# Nanobody substitutions at a mixed surface of YedF

The site considered here on YedF, a putative sulfur carrier protein from Salmonella typhi, sets leucine, alanine and methionine side chains beside charged and polar ones. A binder has to cover the nonpolar surface without stripping water from polar groups and leaving them unpartnered.

Target sequence: MKNIVPDYRLDMVGEPCPYPAVATLEAMPQLKKGEILEVVSDCPQSINNIPLDARNHGYTVLDIQQDGPTIRYLIQK

Starting nanobody (VHH): QLQLVESGGGLVQAGGSMRLSCAASRNIRSFVMGWHRQAPGKQRELVAKIERGSPTYADSVKGRFTISRDNTKNTVYLQMNSLKVEDTAVYYCAARYRNMPPVYWGQGTQVTVSS

Folding the sequences together gives this model.
């Protein structure tokens, strides 16, 4: 069972696309290598955009969990 | 992607008042907005921040400074009253996400308090 404790949390619930993905790309440079960002979004297109953007920038997508309209991402620098 | 422009700084006598403005290039409702300052030879320090209408202040400015925001104008204000010479600094507007360090900064506006 994954018990990953993120170092930072971005709560983007209620923000329209593409702002959850934009915020993720703005925040990740602020992390130290190995630190983990939790992103929470209810923008439907974020399921495509956030993981793709993360991988394209060399970040690691550790987990994606969907709970109804809400999607939680764990992204490591 | 977010540009912040400070204005309203200048020279003011100790005991005086001044209002700083920070104009944002787009909607700021999802940001925690703040003011930081940097005096010569010192590190930049948080002065005030505002999250959804809930302000927080550094101890050195409580009761004297008031932060506010107008989301319809994408603008943040810092009302500074009872100014002291030690308030002299470059004041920077900053935008950050909740629980994150600042991601956007303005260019700064100089505030000089003379005795």
């Amino acid at each position: 069972m994954k018990n990953i404790v993120p170092d930072y949390r971005l709560d983007m619930v209620g923000e329209p696309c593409p702002y959850p993905a934009v915020a993720t790309l703005e925040a990740m440079p602020q992390l130290k290598k190995g630190e983990i960002l939790e992103v929470v979004s209810d923008c439907p297109q974020s399921i495509n955009n956030i993981p793709l953007d993360a991988r394209n920038h060399g970040y690691t997508v550790l987990d994606i969990q969907q709970d109804g309209p809400t999607i939680r991402y764990l992204i490591q620098k | 992607q977010l540009q912040l422009v400070e204005s309203g700084g200048g020279l003011v006598q100790a005991g005086g008042s001044m209002r700083l403005s920070c104009a944002a290039s787009r909607n700021i409702r999802s940001f925690v907005m703040g003011w930081h300052r940097q005096a010569p030879g010192k590190q930049r320090e948080l002065v005030a921040k505002i999250e959804r209408g809930s302000p927080t202040y550094a101890d050195s400015v409580k009761g004297r400074f008031t932060i506010s925001r107008d989301n319809t104008k994408n603008t943040v204000y810092l009302q500074m009253n009872s100014l002291k010479v030690e308030d002299t600094a470059v004041y920077y507007c900053a935008a950050r996400y909740r629980n994150m360090p600042p991601v956007y900064w303005g260019q700064g506006t100089q505030v000089t308090v003379s005795s």

Numbering runs sequentially along each chain, not by an antibody scheme. At the start, the binder's CDR3 loop meets the target through Y97, M100, V103 and Y104, and CDR1 through R26 and S30. Each variant is built from the incumbent, the best design so far, and compared with it. All structures and outcomes come from computation, and none is measured.

## Y97F

What happens when binder Y97, in CDR3, becomes phenylalanine?

Prediction: The modelled interface deteriorates. The tyrosine lies against target L10, M12, A23 and E26 and hydrogen-bonds to E26, whereas the variant cannot be placed reliably. Only the hydroxyl is removed, which suggests that it helps seat the ring.

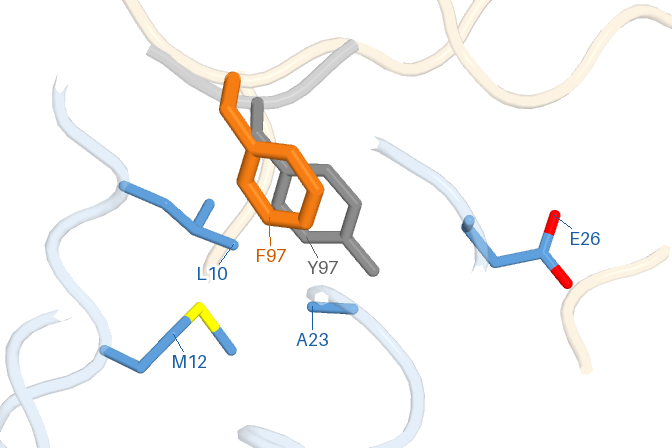
Y97F, with the old side chain in gray, the new one in orange, and target L10, M12, A23 and E26 in blue. Dashes in these pictures mark polar contacts in a single prediction; the text goes by what most predictions agree on, which may be fewer bonds.

## Y97D

How does aspartate fare at the same position?

Prediction: The variant is expected to bind more weakly, and its pose is uncertain. Aspartate gives up the ring's nonpolar surface and may also repel target E26.

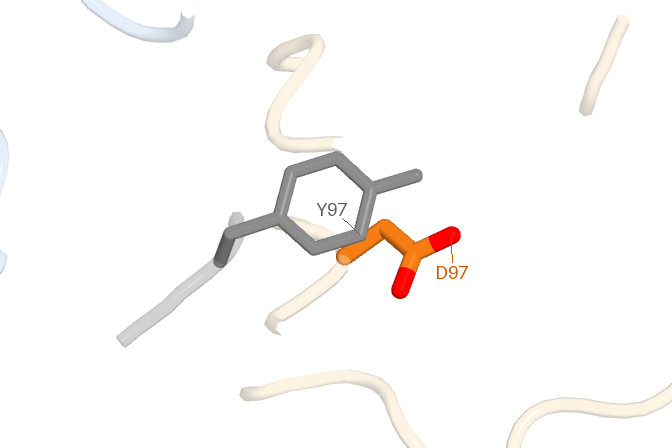
Y97D, with the old binder overlaid on the new pose and no target residue near enough to draw.

## S30K

What does lysine do in place of binder S30, in CDR1?

Prediction: Predicted binding is about the same, so the incumbent stays. Serine touches target E15. Lysine contacts target M12 and E15, forms a salt bridge with D11, and hydrogen-bonds to the backbone of D11 and V13. The cost of desolvating and ordering a lysine may cancel these gains.

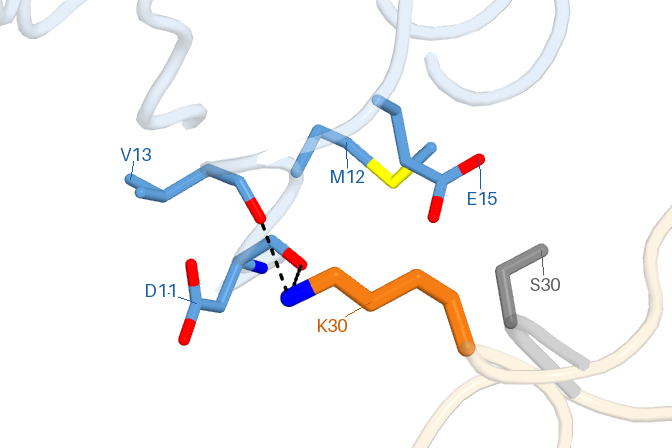
S30K beside target D11, M12, V13 and E15.

## M100A+V103L

What follows from shortening binder M100 and lengthening V103?

Prediction: The pair is computed to be unfavorable. M100 covers target Y8, A27 and L37 while V103 meets target Q30, but the variant has no dependable placement. Lost nonpolar coverage at position 100 is a plausible cause, though the two effects cannot be separated.

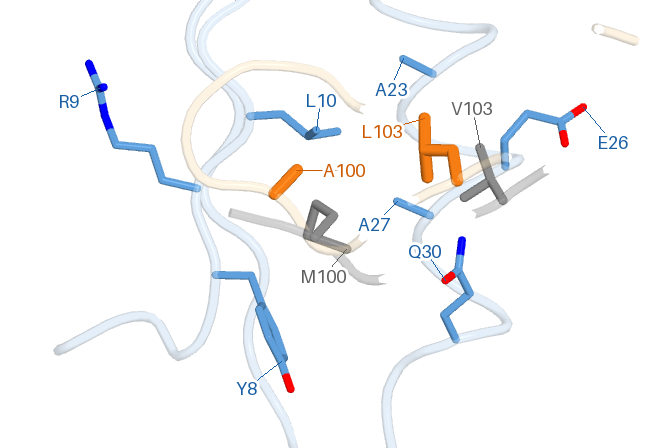
M100A+V103L with target residues including Y8, A27 and Q30.

## S30I

How does a branched, nonpolar side chain do at binder position 30?

Prediction: The modelled interface is essentially unchanged, and serine remains. Isoleucine rests against target E15 just as serine does, so this contact seems not to need a hydroxyl.

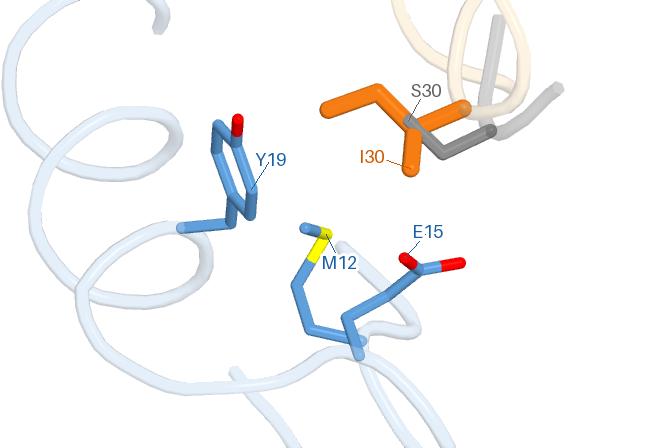
S30I near target M12, E15 and Y19.

## Y97K+P102Y

What if CDR3 takes lysine at 97 and tyrosine at 102?

Prediction: This is a poorer predicted binder, with no trustworthy pose. Y97's contacts span target L10, M12, A23 and E26, while P102 only grazes target Q30. Losing Y97 would fit the earlier results, but P102Y may contribute.

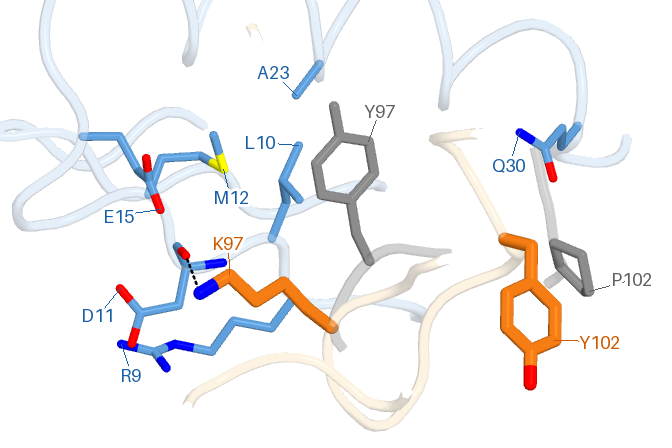
Y97K+P102Y with target residues including L10, M12, A23 and Q30.

## V103K+Y104N

How do lysine and asparagine fare at the end of CDR3?

Prediction: The modelled interface deteriorates. In the incumbent, V103 touches target Q30, and Y104 leans on target E26 and hydrogen-bonds to it. The new contacts are unresolved; asparagine may be too short to replace tyrosine, but neither substitution is tested alone.

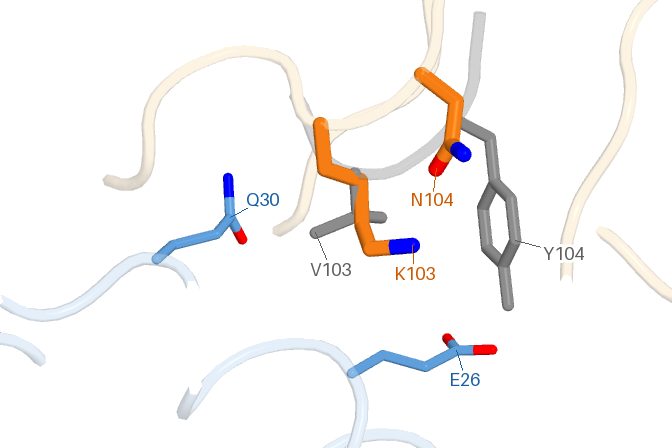
V103K+Y104N beside target E26 and Q30.

## R26W+M100F

What comes of aromatic rings at binder positions 26 and 100?

Prediction: Weaker binding is predicted. Binder R26 forms a salt bridge with target E26, and M100 covers target Y8, A27 and L37. Tryptophan cannot make that ion pair, but with two changes and no reliable pose, the cause stays open.

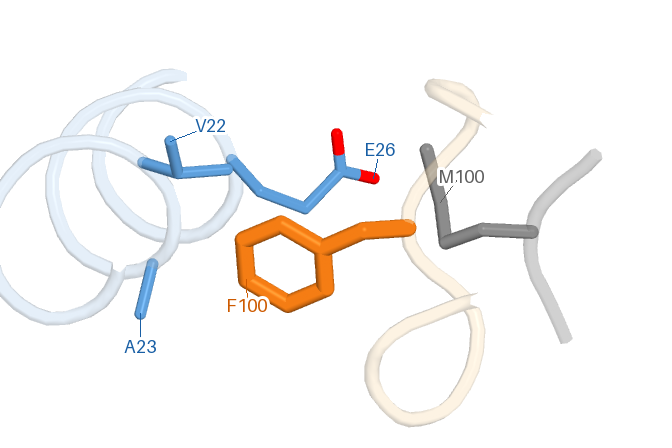
M100F near target V22, A23 and E26, with the old binder overlaid on the new pose.

## S30R+P101N

What is the effect of arginine at binder position 30 with asparagine at 101?

Prediction: The combination is computed to be unfavorable. S30 contacts target E15, and P101 only brushes target Y8 and Q30. The variant's placement is uncertain, and these light contacts do not explain the loss.

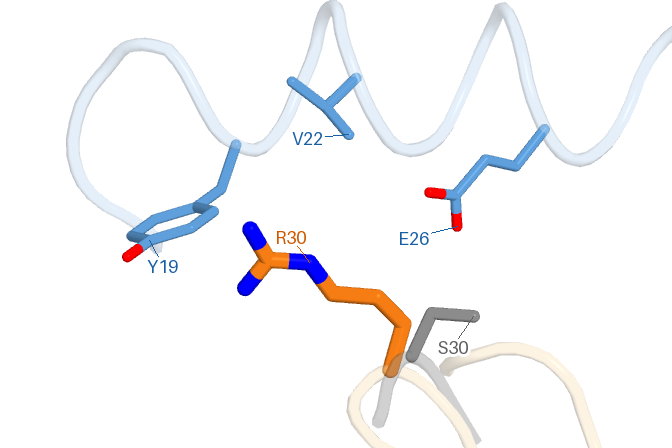
S30R near target Y19, V22 and E26, with the old binder superimposed on the new pose.

## P102L

What happens when leucine replaces binder P102?

Prediction: Computed binding stays about level, and the starting design remains the incumbent. Proline scarcely reaches target Q30, whereas leucine lies against it and adds a backbone hydrogen bond. Binder Q1 gains contact and a hydrogen bond with target E26, and binder N27 meets target E15. However, target E26 loses its salt bridge with binder R26 and its contact and hydrogen bond with Y97, so gains and losses appear to balance.

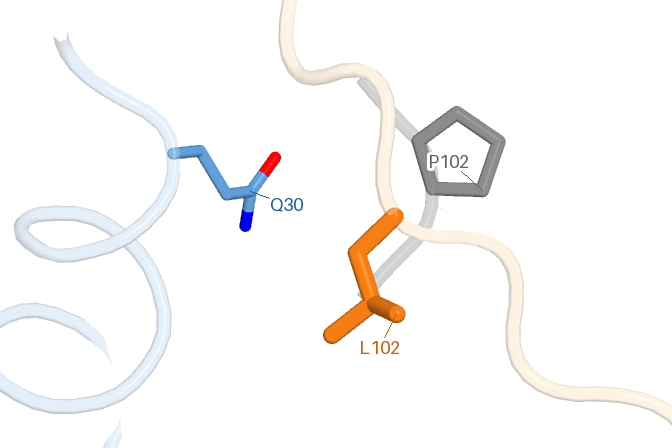
P102L next to target Q30.

## R98K

Does exchanging arginine for lysine at binder position 98 matter?

Prediction: The modelled interface improves slightly, and this variant becomes the incumbent. Arginine only skims target R9 and D11, and lysine makes no lasting contact. The salt bridge from binder R26 to target E26 also disappears. The contacts do not account for the gain.

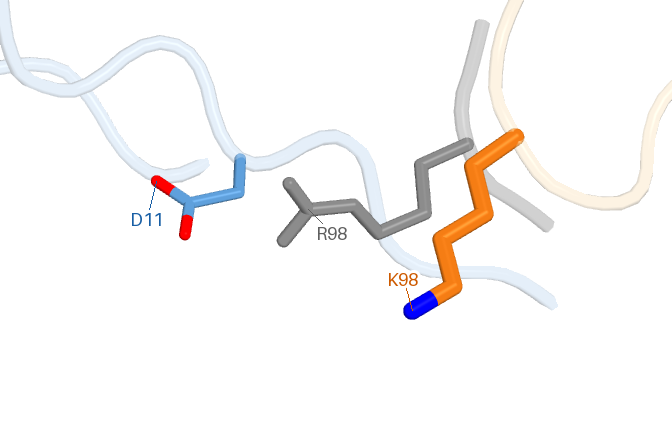
R98K near target D11.

## P101Y

How does tyrosine fare in place of binder P101?

Prediction: It gives a poorer predicted binder. In the new incumbent, proline sits against target Q30, while the variant cannot be positioned with confidence. A bulky ring may fit this part of the loop badly.

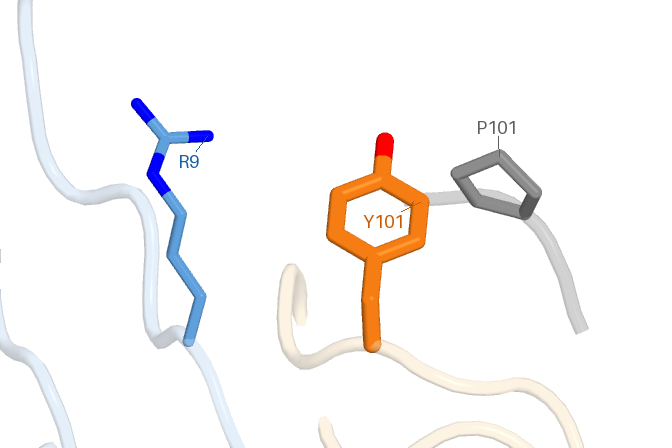
P101Y near target R9, with the old binder overlaid on the new pose.

## P101Q+V103Q

What about glutamine at both binder positions 101 and 103?

Prediction: The variant is predicted to bind more weakly. The incumbent's P101 and V103 touch target Q30 and E26 respectively. Flexible amides may serve less well than these compact side chains, but no dependable pose shows which change matters.

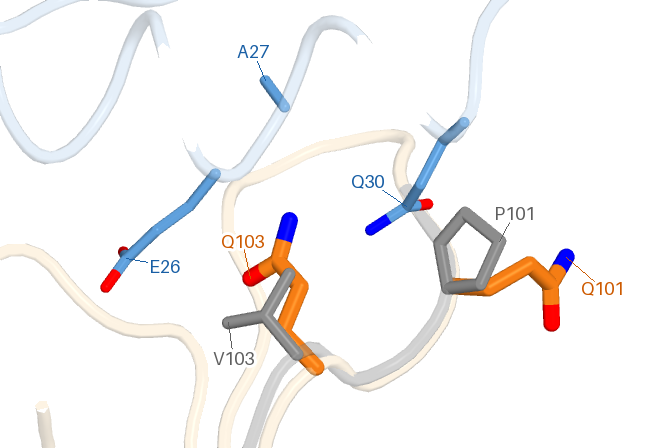
P101Q+V103Q with target E26, A27 and Q30.

## M100W+P101H

What if binder positions 100 and 101 become tryptophan and histidine?

Prediction: The modelled interface deteriorates sharply. M100 now contacts target Y8 and A27, and P101 meets target Q30; the variant's contacts are unresolved. Adjacent aromatic rings may crowd the loop, although neither can be blamed alone.

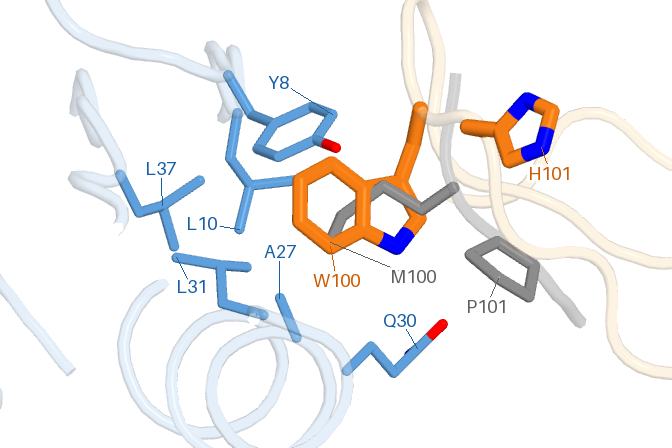
M100W+P101H among target Y8, L10, A27, Q30, L31 and L37.

## N99G+P101R

How does CDR3 respond to glycine at 99 and arginine at 101?

Prediction: The variant is predicted to bind far more tightly and becomes the incumbent. Like asparagine, G99 hardly reaches target Y8. R101 keeps the contact with target Q30 and adds a backbone hydrogen bond to it, while binder S30 gains contact with target M12. Glycine permits more backbone angles, and replacing proline frees a backbone NH, so the loop may settle better. Other variants lacking P101 lost ground, so removing proline seems insufficient, and the credit belongs to the pair.

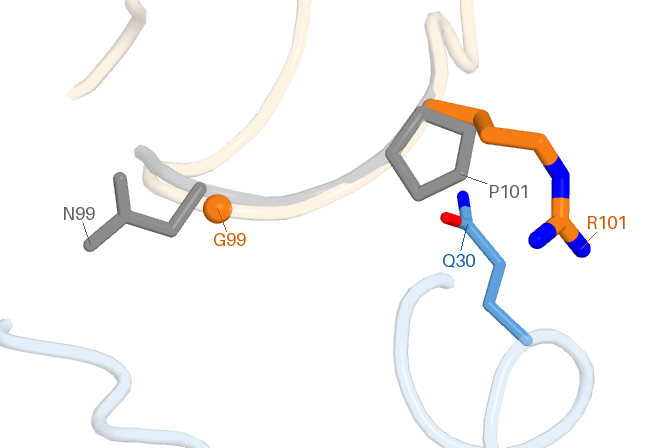
N99G+P101R beside target Q30.

## M100F

What does phenylalanine do at binder position 100 as a single substitution?

Prediction: It is computed to be slightly favorable and is carried forward. Methionine contacts target Y8, A27 and Q30 in this incumbent. Phenylalanine keeps these and reaches L31 and L37, probably filling the nonpolar patch more fully. Target M12 also trades contact with binder S30 for Y97. The earlier loss with R26W+M100F may therefore reflect R26W or the different CDR3 sequence.

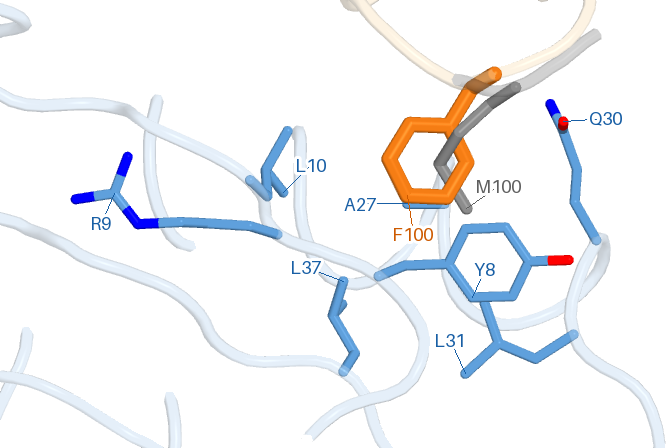
M100F with target residues including Y8, A27, Q30, L31 and L37.

## Y97V+F100E

What results from valine at binder position 97 and glutamate at 100?

Prediction: This is a far poorer predicted binder, with no reliable placement, and the incumbent stands. Y97 covers target L10, M12 and A23 and hydrogen-bonds to E26, while F100 covers the patch around target A27, L31 and L37. Valine lacks tyrosine's reach and hydroxyl, and glutamate would bring charge to nonpolar surface, so both plausibly contribute.

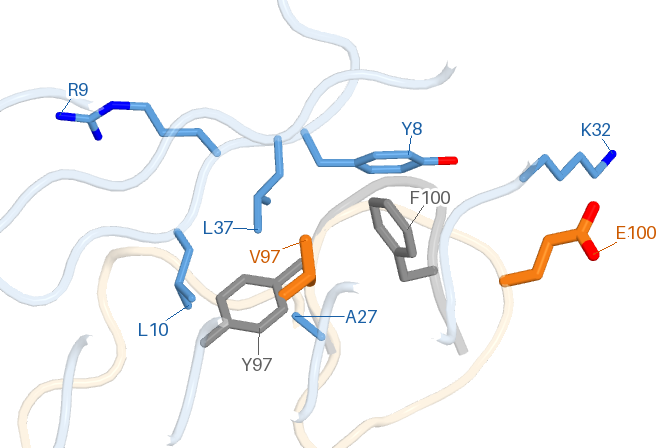
Y97V+F100E near target Y8, L10, A27 and L37, with the old binder overlaid on the new pose.

## R98K+N99G+M100F+P101R

The best design overall carries these four substitutions. It is a far better predicted binder than the start, though its modelled interface is only moderately certain.

Final sequence: QLQLVESGGGLVQAGGSMRLSCAASRNIRSFVMGWHRQAPGKQRELVAKIERGSPTYADSVKGRFTISRDNTKNTVYLQMNSLKVEDTAVYYCAARYKGFRPVYWGQGTQVTVSS

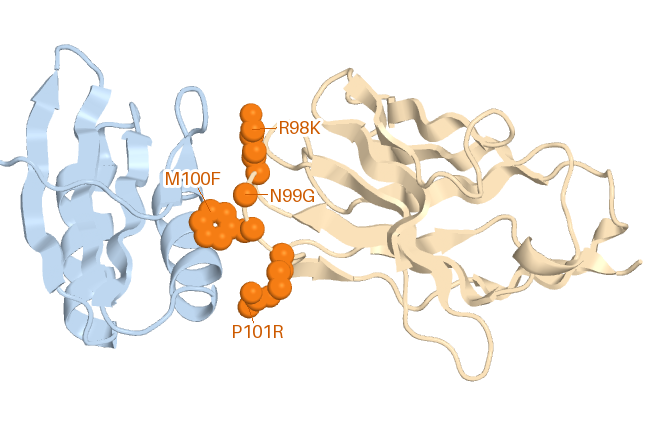
The final complex, with the target in pale blue, the binder in pale orange and the side chains that differ from the start as orange spheres.

## What YedF asks of a binder

The predictions favor an interface carried by aromatic residues in CDR3. Binder position 97 suits tyrosine, with its ring over target L10, M12 and A23 and its hydroxyl available to E26. Position 100 suits a sizeable nonpolar side chain against target Y8, A27, L31 and L37, with phenylalanine slightly ahead of methionine in the final loop. Binder Y104 also hydrogen-bonds to target E26. G99 with R101 gives the largest computed gain, accompanied by a backbone hydrogen bond to target Q30.

CDR1 appears to play a supporting part. In the final model, binder R26 rests on target Y19, binder R29 forms a salt bridge with target E15, and S30 touches the same glutamate. Lysine and isoleucine are tolerated at position 30 in the starting design without benefit, so extra contacts need not mean tighter predicted binding.

The predictions argue against replacing Y97 or placing tyrosine at 101. On the weaker evidence of paired substitutions, they also discourage alanine, glutamate or tryptophan at 100, and polar replacements for V103 and Y104.